The target is the gamma-butyrobetaine hydroxylase-like N-terminal domain-containing protein from Pirellula sp. SH-Sr6A.

Target sequence: MMHRPKSLKLSPRRSLEIEWDDGAVLDYPFRHLRDACPCATCKEKKRASDGKPANPLAILAPSETVPLSVAEVRPVGNYAYNIGFSDGHSSGLFTIEYLRQIGKPMPPP

Starting minibinder sequence: SRAERRAMGDELFAFMAREGDRLIAKYGSEVLIEGFERVAENYNRMLDAGASKEEILAQLRRDFAEIDREAS

Predicted starting complex, target first:
Amino acid sequence: MMHRPKSLKLSPRRSLEIEWDDGAVLDYPFRHLRDACPCATCKEKKRASDGKPANPLAILAPSETVPLSVAEVRPVGNYAYNIGFSDGHSSGLFTIEYLRQIGKPMPPP
Amino acid sequence: SRAERRAMGDELFAFMAREGDRLIAKYGSEVLIEGFERVAENYNRMLDAGASKEEILAQLRRDFAEIDREAS
């Protein structure tokens, strides 16, 4: 049984919160969404700017020195969303099912 | 160019939305879930492989036709 989003909002924790039609509220930290982004363009931009996998000392481009944010969330019909990030990326498609799968429990108050 | 990729995405998303809406109106959304997952998977895979707009559109047409046949 596939559930559908009822509302989407940005949280103070730099995350997307989605309330689902079954009453569940799931948390999507912006970095989590960005790392889960399936699009090759996003992957290639990240690799080029990073230069090396898992190198915490890599020099970041200026746009990468600010906290990541979600610039837009575009519905694609009634079954997917395209999520745009502040680092200039436009992601591929996050299906409703995929978003439900990757959601995290809301953190404790 | 970035502008060209944005325009391509907008055109393809409009097509996907229109076809998805047509099928949902015809069959309801529940029976289409797996089909829409395939649409998204193929789109993401082809974008990853550097496929042209025309190649992606051709695949989208096939995917939506297959969904229509399966749900009928």
């Amino acid at each position: 049984m596939m559930h559908r989003p009822k509302s989407l909002k940005l949280s103070p924790r730099r995350s997307l919160e989605i309330e689902w039609d079954d009453g569940a509220v799931l948390d999507y930290p912006f970095r989590h969404l960005r790392d889960a982004c399936p699009c090759a363009t996003c992957k290639e931009k990240k690799r080029a700017s990073d230069g090396k996998p898992a190198n915490p000392l890599a020099i970041l481009a200026p746009s990468e020195t600010v906290p990541l944010s979600v610039a837009e969330v575009r519905p694609v019909g009634n079954y997917a969303y395209n999520i745009g990030f502040s680092d200039g990326h436009s992601s591929g498609l996050f299906t409703i099912e995929y978003l439900r799968q990757i959601g995290k429990p809301m953190p404790p108050p | 160019s970035r502008a060209e990729r944005r325009a391509m995405g907008d055109e393809l998303f409009a097509f996907m939305a229109r076809e998805g809406d047509r099928l949902i109106a015809k069959y309801g959304s529940e029976v289409l879930i797996e089909g829409f997952e395939r649409v998204a998977e193929n789109y993401n895979r082809m974008l990853d492989a550097g496929a042209s707009k025309e190649e992606i559109l051709a695949q989208l047409r096939r995917d939506f036709a297959e969904i229509d046949r399966e749900a009928s």

Each variant's structure and change in binding are computed predictions, not measurements.

The starting design is the initial reference, and the first variant gives it p.Arg2Asn and p.Ala17Leu, both in helix 1. Arg2 has no steady contact, while Ala17 grazes target Val76, Gly77 and Tyr79. The variant is predicted to bind much more weakly. It has no reliable placement on the target, so crowding by the larger leucine is only a possibility.

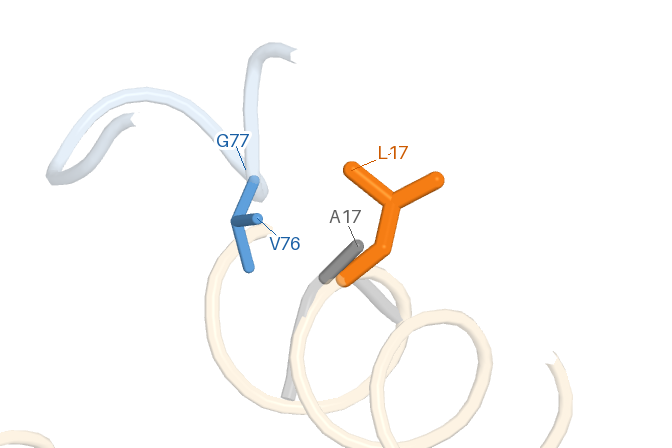
Close-up of p.Ala17Leu, with the old side chain gray, the new one orange, and target Val76 and Gly77 blue. Each close-up shows one of several predicted models, with close polar atoms joined by dashes; the description keeps to bonds found in a majority of the models.

In helix 2, p.Ile33Trp and p.Phe36Arg replace residues that rest against target Met2 and Tyr79, respectively. Together they are expected to reduce affinity sharply. The new contacts are uncertain. Tryptophan may be too bulky, or arginine may bring a charge where an aromatic ring fits better.

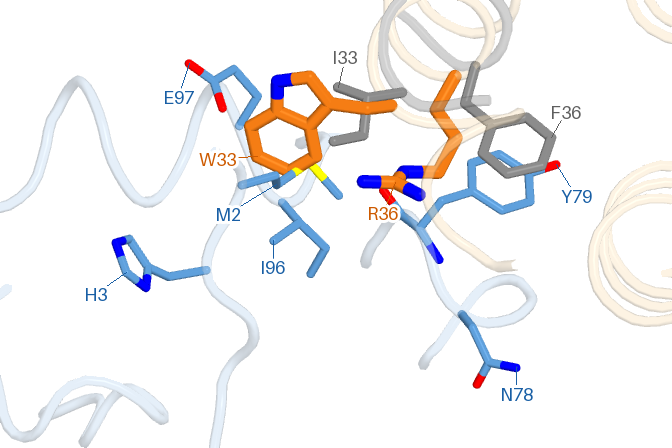
p.Phe36Arg and p.Ile33Trp overlaid on the reference pose, near target Met2, Asn78, Tyr79 and Glu97.

Another variant pairs p.Met16Phe with p.Glu37Arg. Met16 lies against target Leu93 and hydrogen-bonds through its backbone to target Tyr79, while Glu37 touches and hydrogen-bonds to target Thr95. This is a poorer predicted binder, with no dependable bound structure. A rigid ring may fit less well than flexible methionine, and arginine cannot accept a hydrogen bond as glutamate does.

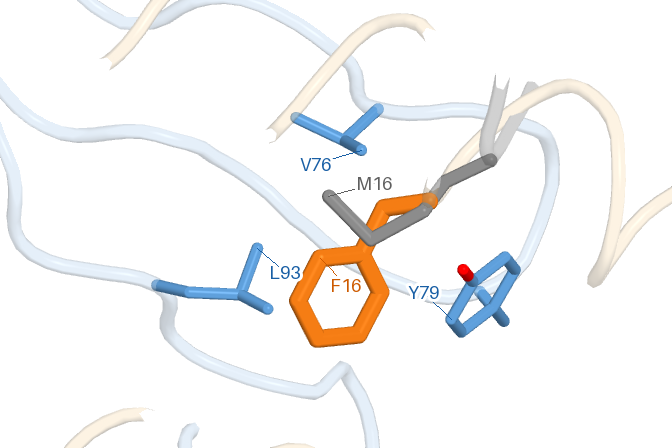
p.Met16Phe beside target Val76, Tyr79 and Leu93.

The mutations p.Asp10Arg, p.Phe36Pro and p.Glu37Asn alter a salt bridge to target Arg74, a contact with target Tyr79 and a hydrogen bond to target Thr95, in that order. Predicted binding is far weaker. How the variant would sit is unclear, but arginine could repel target Arg74 and proline could distort helix 2.

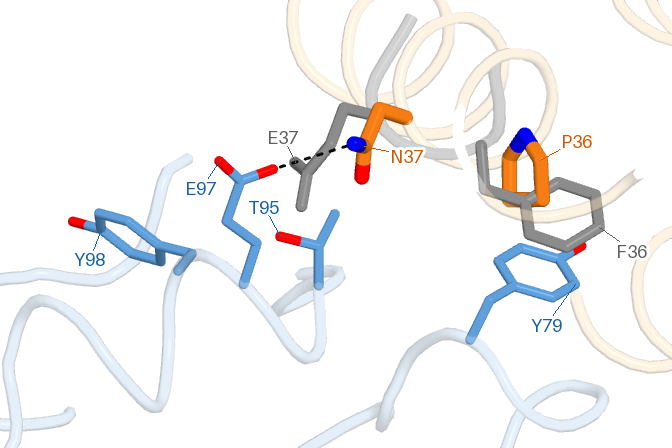
p.Phe36Pro and p.Glu37Asn with target Tyr79, Thr95, Glu97 and Tyr98.

Next, p.Arg6Asn accompanies p.Met16Tyr and p.Phe36Tyr. Arg6 in helix 1 forms a salt bridge with target Glu72 but sits near the like charge of target Arg74. Met16 and Phe36 both meet target Tyr79. The result is a much poorer predicted binder. Its contacts cannot be trusted, though the removed charge and a bulky ring at position 16 are plausible costs.

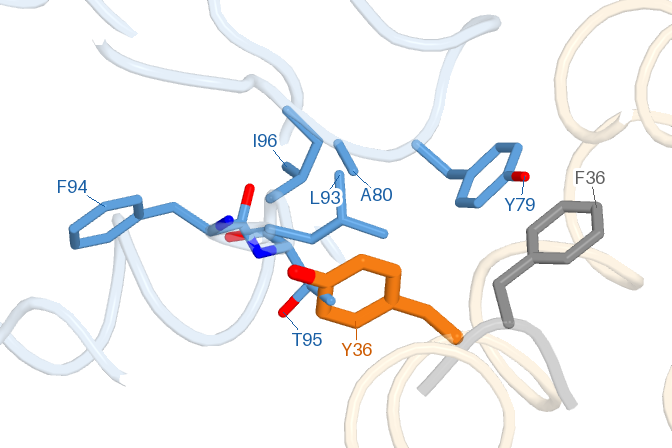
p.Phe36Tyr overlaid on the reference pose, among target Tyr79, Leu93, Phe94 and Thr95.

A related variant combines p.Arg6Lys, p.Ile24Asp and p.Phe36Tyr. Arg6 pairs with target Glu72, Ile24 in helix 1 brushes target Asn78, and Phe36 leans on target Tyr79. It is predicted to bind more tightly and becomes the reference. Lys6 loses the salt bridge and stays near target Arg74, while Asp24 and Tyr36 keep their predecessors' contacts. Elsewhere, binder Met16 gains target Val76 and binder Asn44 gains target Gly92. The binder may seat differently, but contacts at the mutated sites do not explain the gain.

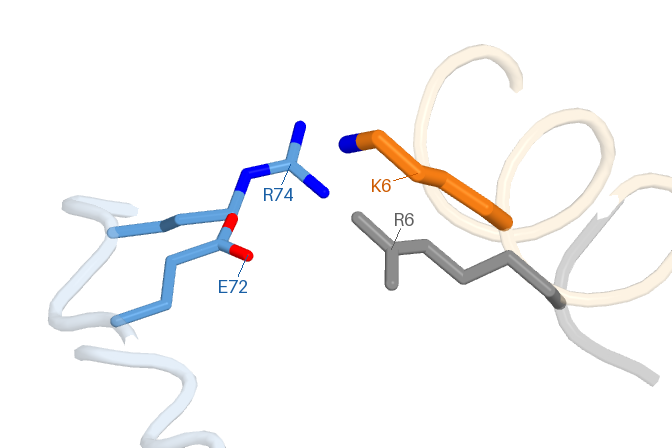
p.Arg6Lys near target Glu72 and Arg74.

On this background, p.Ile33Thr changes a residue lying against target Met2, and p.Phe64Trp enlarges a helix 3 residue that just reaches target Tyr79. The pair is expected to reduce affinity greatly, and no clear binding arrangement emerges. Threonine offers less nonpolar surface, and tryptophan might disturb the packing of the binder's helices.

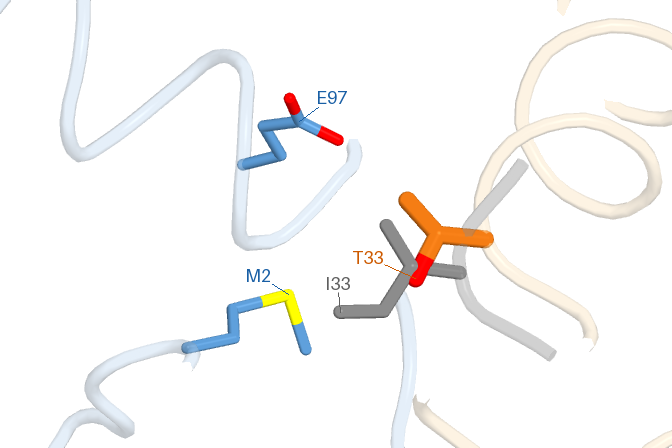
p.Ile33Thr with target Met2 and Glu97.

Two arginines enter with p.Ala17Arg and p.Glu30Arg. Ala17 lightly touches target Gly77 and Tyr79, and Glu30 in helix 2 skims target Met1. This variant is predicted to bind far more weakly. Arg17 presses on target Gly77, while Arg30 only grazes target Met1 and Met2. As with leucine, position 17 may lack room for a large side chain, although the added positive charge could also matter.

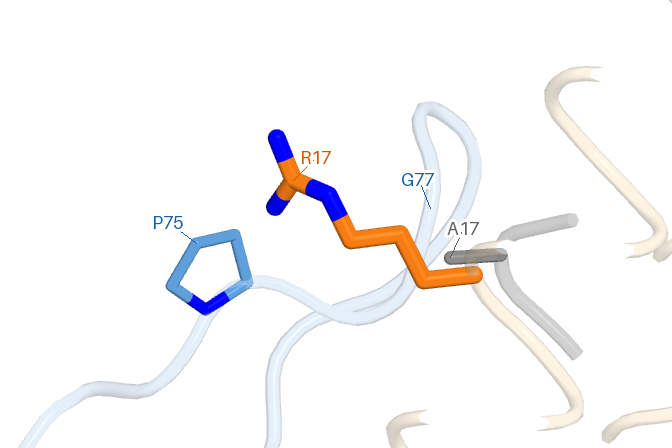
p.Ala17Arg next to target Pro75 and Gly77.

Along helix 2, p.Ile33Tyr, p.Glu37Gln and p.Ala40Ser come together. In the reference, Ile33 contacts target Met2, Glu37 lies near the like charge of target Glu97, and binder Ala40 sits on target Leu93. The combination is a poorer predicted binder. Tyr33 reaches target Met2 and Glu97, and Gln37 hydrogen-bonds to target Thr95, but Ser40 only skims target Leu93, Tyr79 and Thr95. Other contacts shift too. Looser, more polar packing over target Leu93 may outweigh the additions.

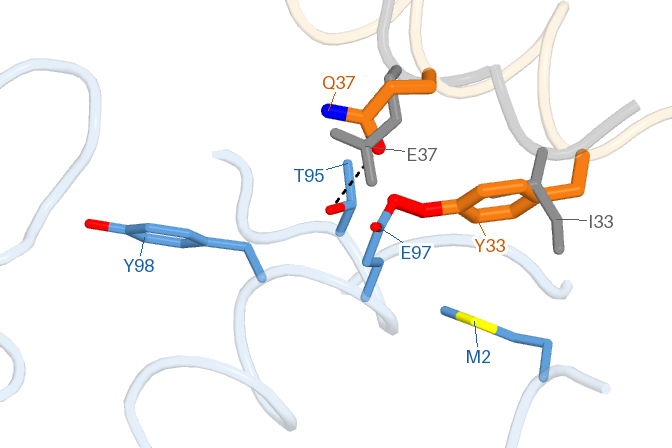
p.Glu37Gln and p.Ile33Tyr with target Met2, Thr95, Glu97 and Tyr98.

The next variant carries p.Lys6Trp, p.Phe13Thr and p.Tyr43Phe. Lys6 is near target Arg74, Phe13 in helix 1 covers target Arg74, Val76, Asn82 and Leu93, and Tyr43 in helix 2 meets the same leucine. These mutations are expected to reduce affinity. Trp6 spreads over target Glu72, Arg74 and Gly84, and Phe43 retains the leucine contact, but Thr13 loses target Asn82 and Leu93. Threonine may be too small and polar for this patch.

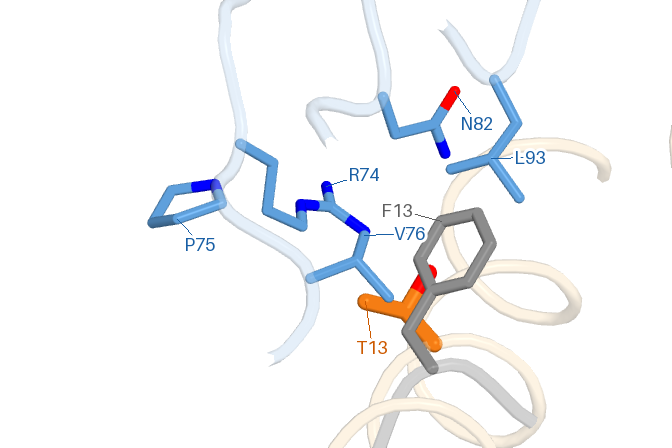
p.Phe13Thr facing target Arg74, Val76, Asn82 and Leu93.

With p.Ala17Ser and p.Glu30Phe, the changes fall again on residues that make only glancing contact, Ala17 with target Gly77 and Tyr79 and Glu30 with target Met1. Binding is predicted to weaken. Yet Ser17 hydrogen-bonds to the backbone of target Gly77, Phe30 rests on target Arg4, and binder Asp48 gains a hydrogen bond to the backbone of target Ala40. These contacts do not account for the loss.

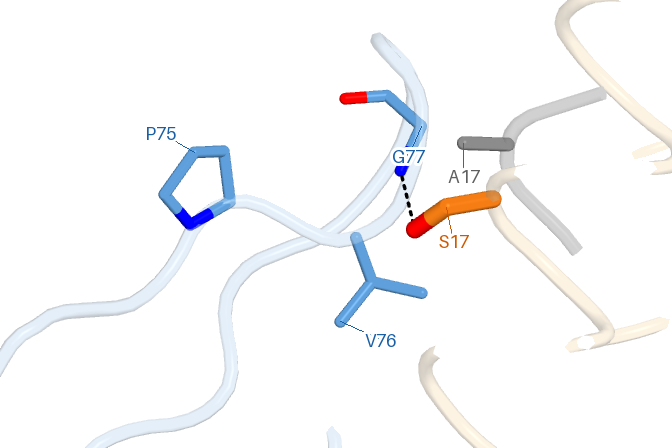
p.Ala17Ser beside target Pro75, Val76 and Gly77.

Another pairing is p.Phe13Leu with p.Asp48Gln. Phe13 spans target Arg74, Val76, Asn82 and Leu93. Asp48 in helix 2 touches target Ala40 and Thr41, hydrogen-bonding to that threonine's backbone and side chain. The pair is expected to enhance affinity, and both mutations pass into the reference. Leu13 keeps only target Asn82, and Gln48 has no steady partner. Binder Ala17 takes over from Met16 against target Val76, and binder Tyr43 gains target Gly92. A smaller hydrophobic residue at position 13 may let the helices settle better, but neither mutation is tested alone.

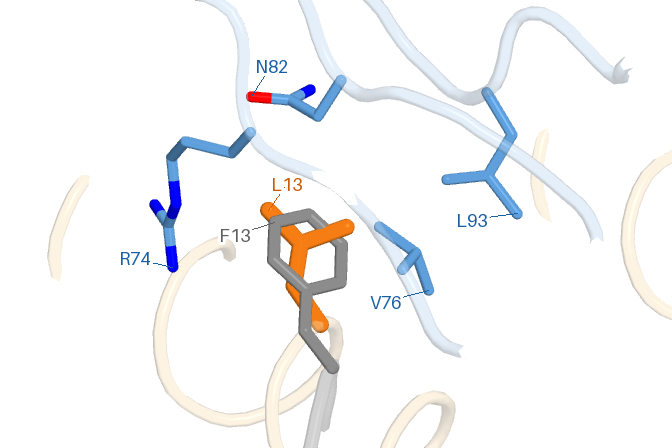
p.Phe13Leu with target Arg74, Val76, Asn82 and Leu93.

In helix 2, p.Tyr36Ala, p.Glu37Asn and p.Tyr43Leu each shorten a side chain. Tyr36 contacts target Tyr79, Glu37 hydrogen-bonds to target Thr95, and Tyr43 covers target Gly92 and Leu93. The variant is a far poorer predicted binder and cannot be placed with confidence. The shorter residues probably strip too much from this helix's binding face.

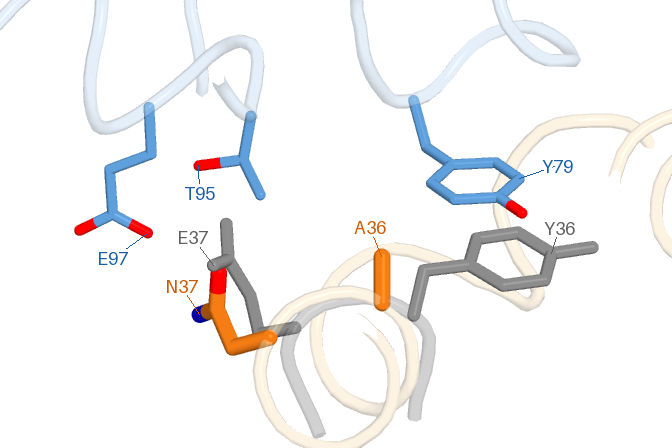
p.Glu37Asn and p.Tyr36Ala overlaid on the reference pose, near target Tyr79, Thr95 and Glu97.

A further variant brings p.Leu13Ile, p.Asp24Glu and p.Leu47Lys. Leu13 touches target Asn82, Asp24 now hydrogen-bonds to target Asn78, and Leu47 in helix 2 brushes target Gly92. Predicted affinity is essentially unchanged, and the reference stays. Ile13 adds target Arg74 and Val76, Glu24 loses the hydrogen bond, and Lys47 just reaches target Ser91. Gains and losses may cancel.

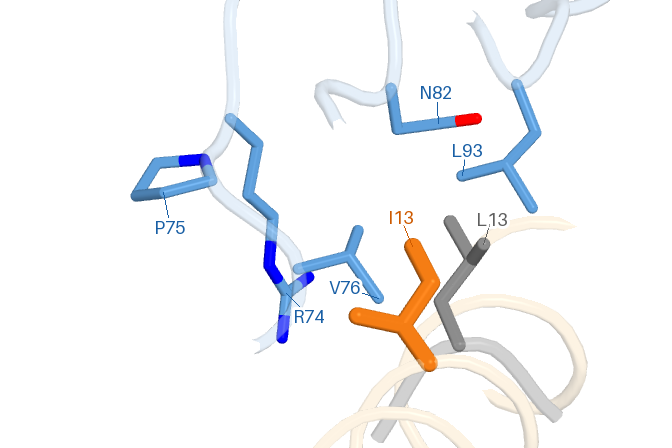
p.Leu13Ile among target Arg74, Val76, Asn82 and Leu93.

The mutations p.Asp24Ile and p.Tyr36Phe restore two starting residues, replacing the aspartate bonded to target Asn78 and the tyrosine against target Tyr79. This variant is predicted to bind more tightly and becomes the reference. Ile24 nestles against target Asn78 and Tyr79, and Phe36 keeps the aromatic contact. Binder Asp21 now touches target Gly77 and hydrogen-bonds to the backbone and side chain of target Asn78. Nonpolar neighbors seem to suit target Tyr79. The earlier gain with Asp24 and Tyr36 may therefore have come from p.Arg6Lys, though the background has since changed.

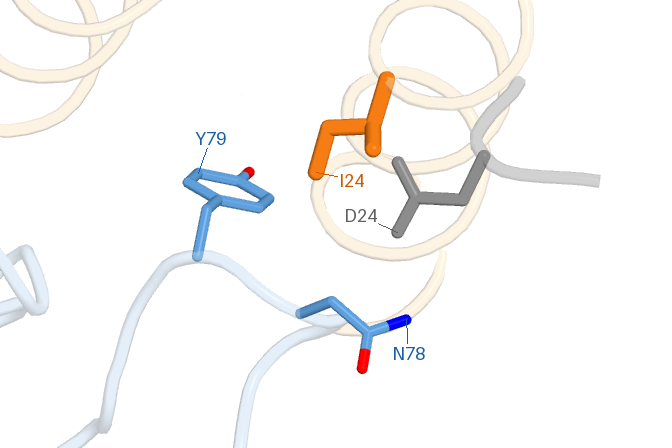
p.Asp24Ile beside target Asn78 and Tyr79.

In helix 2, p.Ser29Phe and p.Ala40Leu enlarge small residues that sit against target Met2 and Leu93, respectively. They are expected to reduce affinity steeply. Phe29 adds target Tyr79 and Leu40 still meets target Leu93, but binder Met16 loses that leucine and binder Asn44 loses target Pro38 and Gly92. The extra bulk may prop neighboring residues away from the surface.

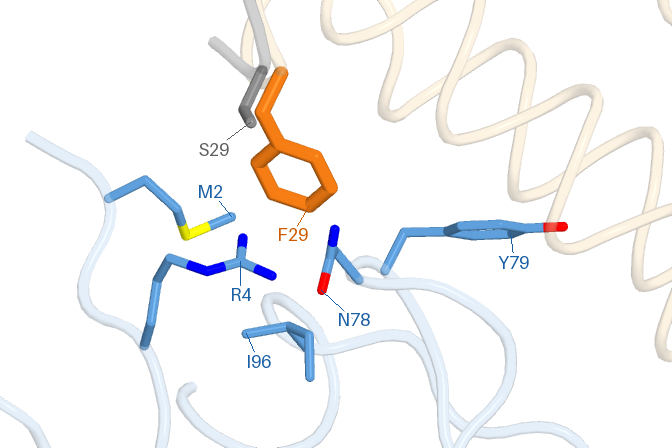
p.Ser29Phe with target Met2, Arg4, Asn78, Tyr79 and Ile96.

The best design overall differs from the start by p.Arg6Lys, p.Phe13Leu and p.Asp48Gln. It is a far better predicted binder than the starting design, with a confidently modelled interface.

Final sequence: SRAERKAMGDELLAFMAREGDRLIAKYGSEVLIEGFERVAENYNRMLQAGASKEEILAQLRRDFAEIDREAS

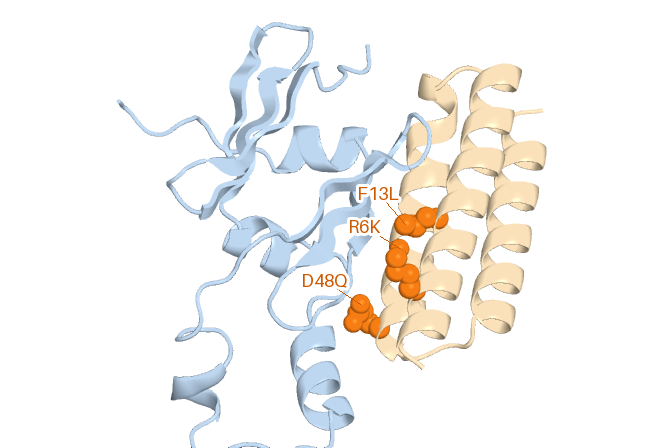
The whole final complex, with the target pale blue, the binder pale orange, and side chains that differ from the start as orange spheres.

The predictions favor a closely fitted, largely nonpolar face over target Val76, Tyr79 and Leu93. On the binder, a medium aliphatic residue at position 13 (leucine, perhaps isoleucine) and the small Ala17 cover the valine. Ile24 and the aromatic Phe36 meet the tyrosine, while flexible Met16, small Ala40 and aromatic Tyr43 surround the leucine. Binder Ser29 and Ile33 rest on target Met2, and binder Glu37 on target Thr95.

Polar residues complete the favored interface. Binder Asp10 pairs with target Arg74, binder Asp21 hydrogen-bonds to target Asn78, and binder Asn44 to the backbone of target Leu93. Binder Gln48 ends up against target Cys39 and His89, and Lys6 is tolerated near target Arg74 despite their like charges.

The predictions argue against enlarging binder positions 17, 29 or 40, placing small polar residues at 13, 17, 33 or 40, putting rings at 16 or 33, removing the ring at 36, replacing Glu37, or reversing the charge at 10. These preferences are inferred from variants with several mutations each. New contacts at a mutated site do not ensure tighter predicted binding, so the fit of the whole face appears to matter more.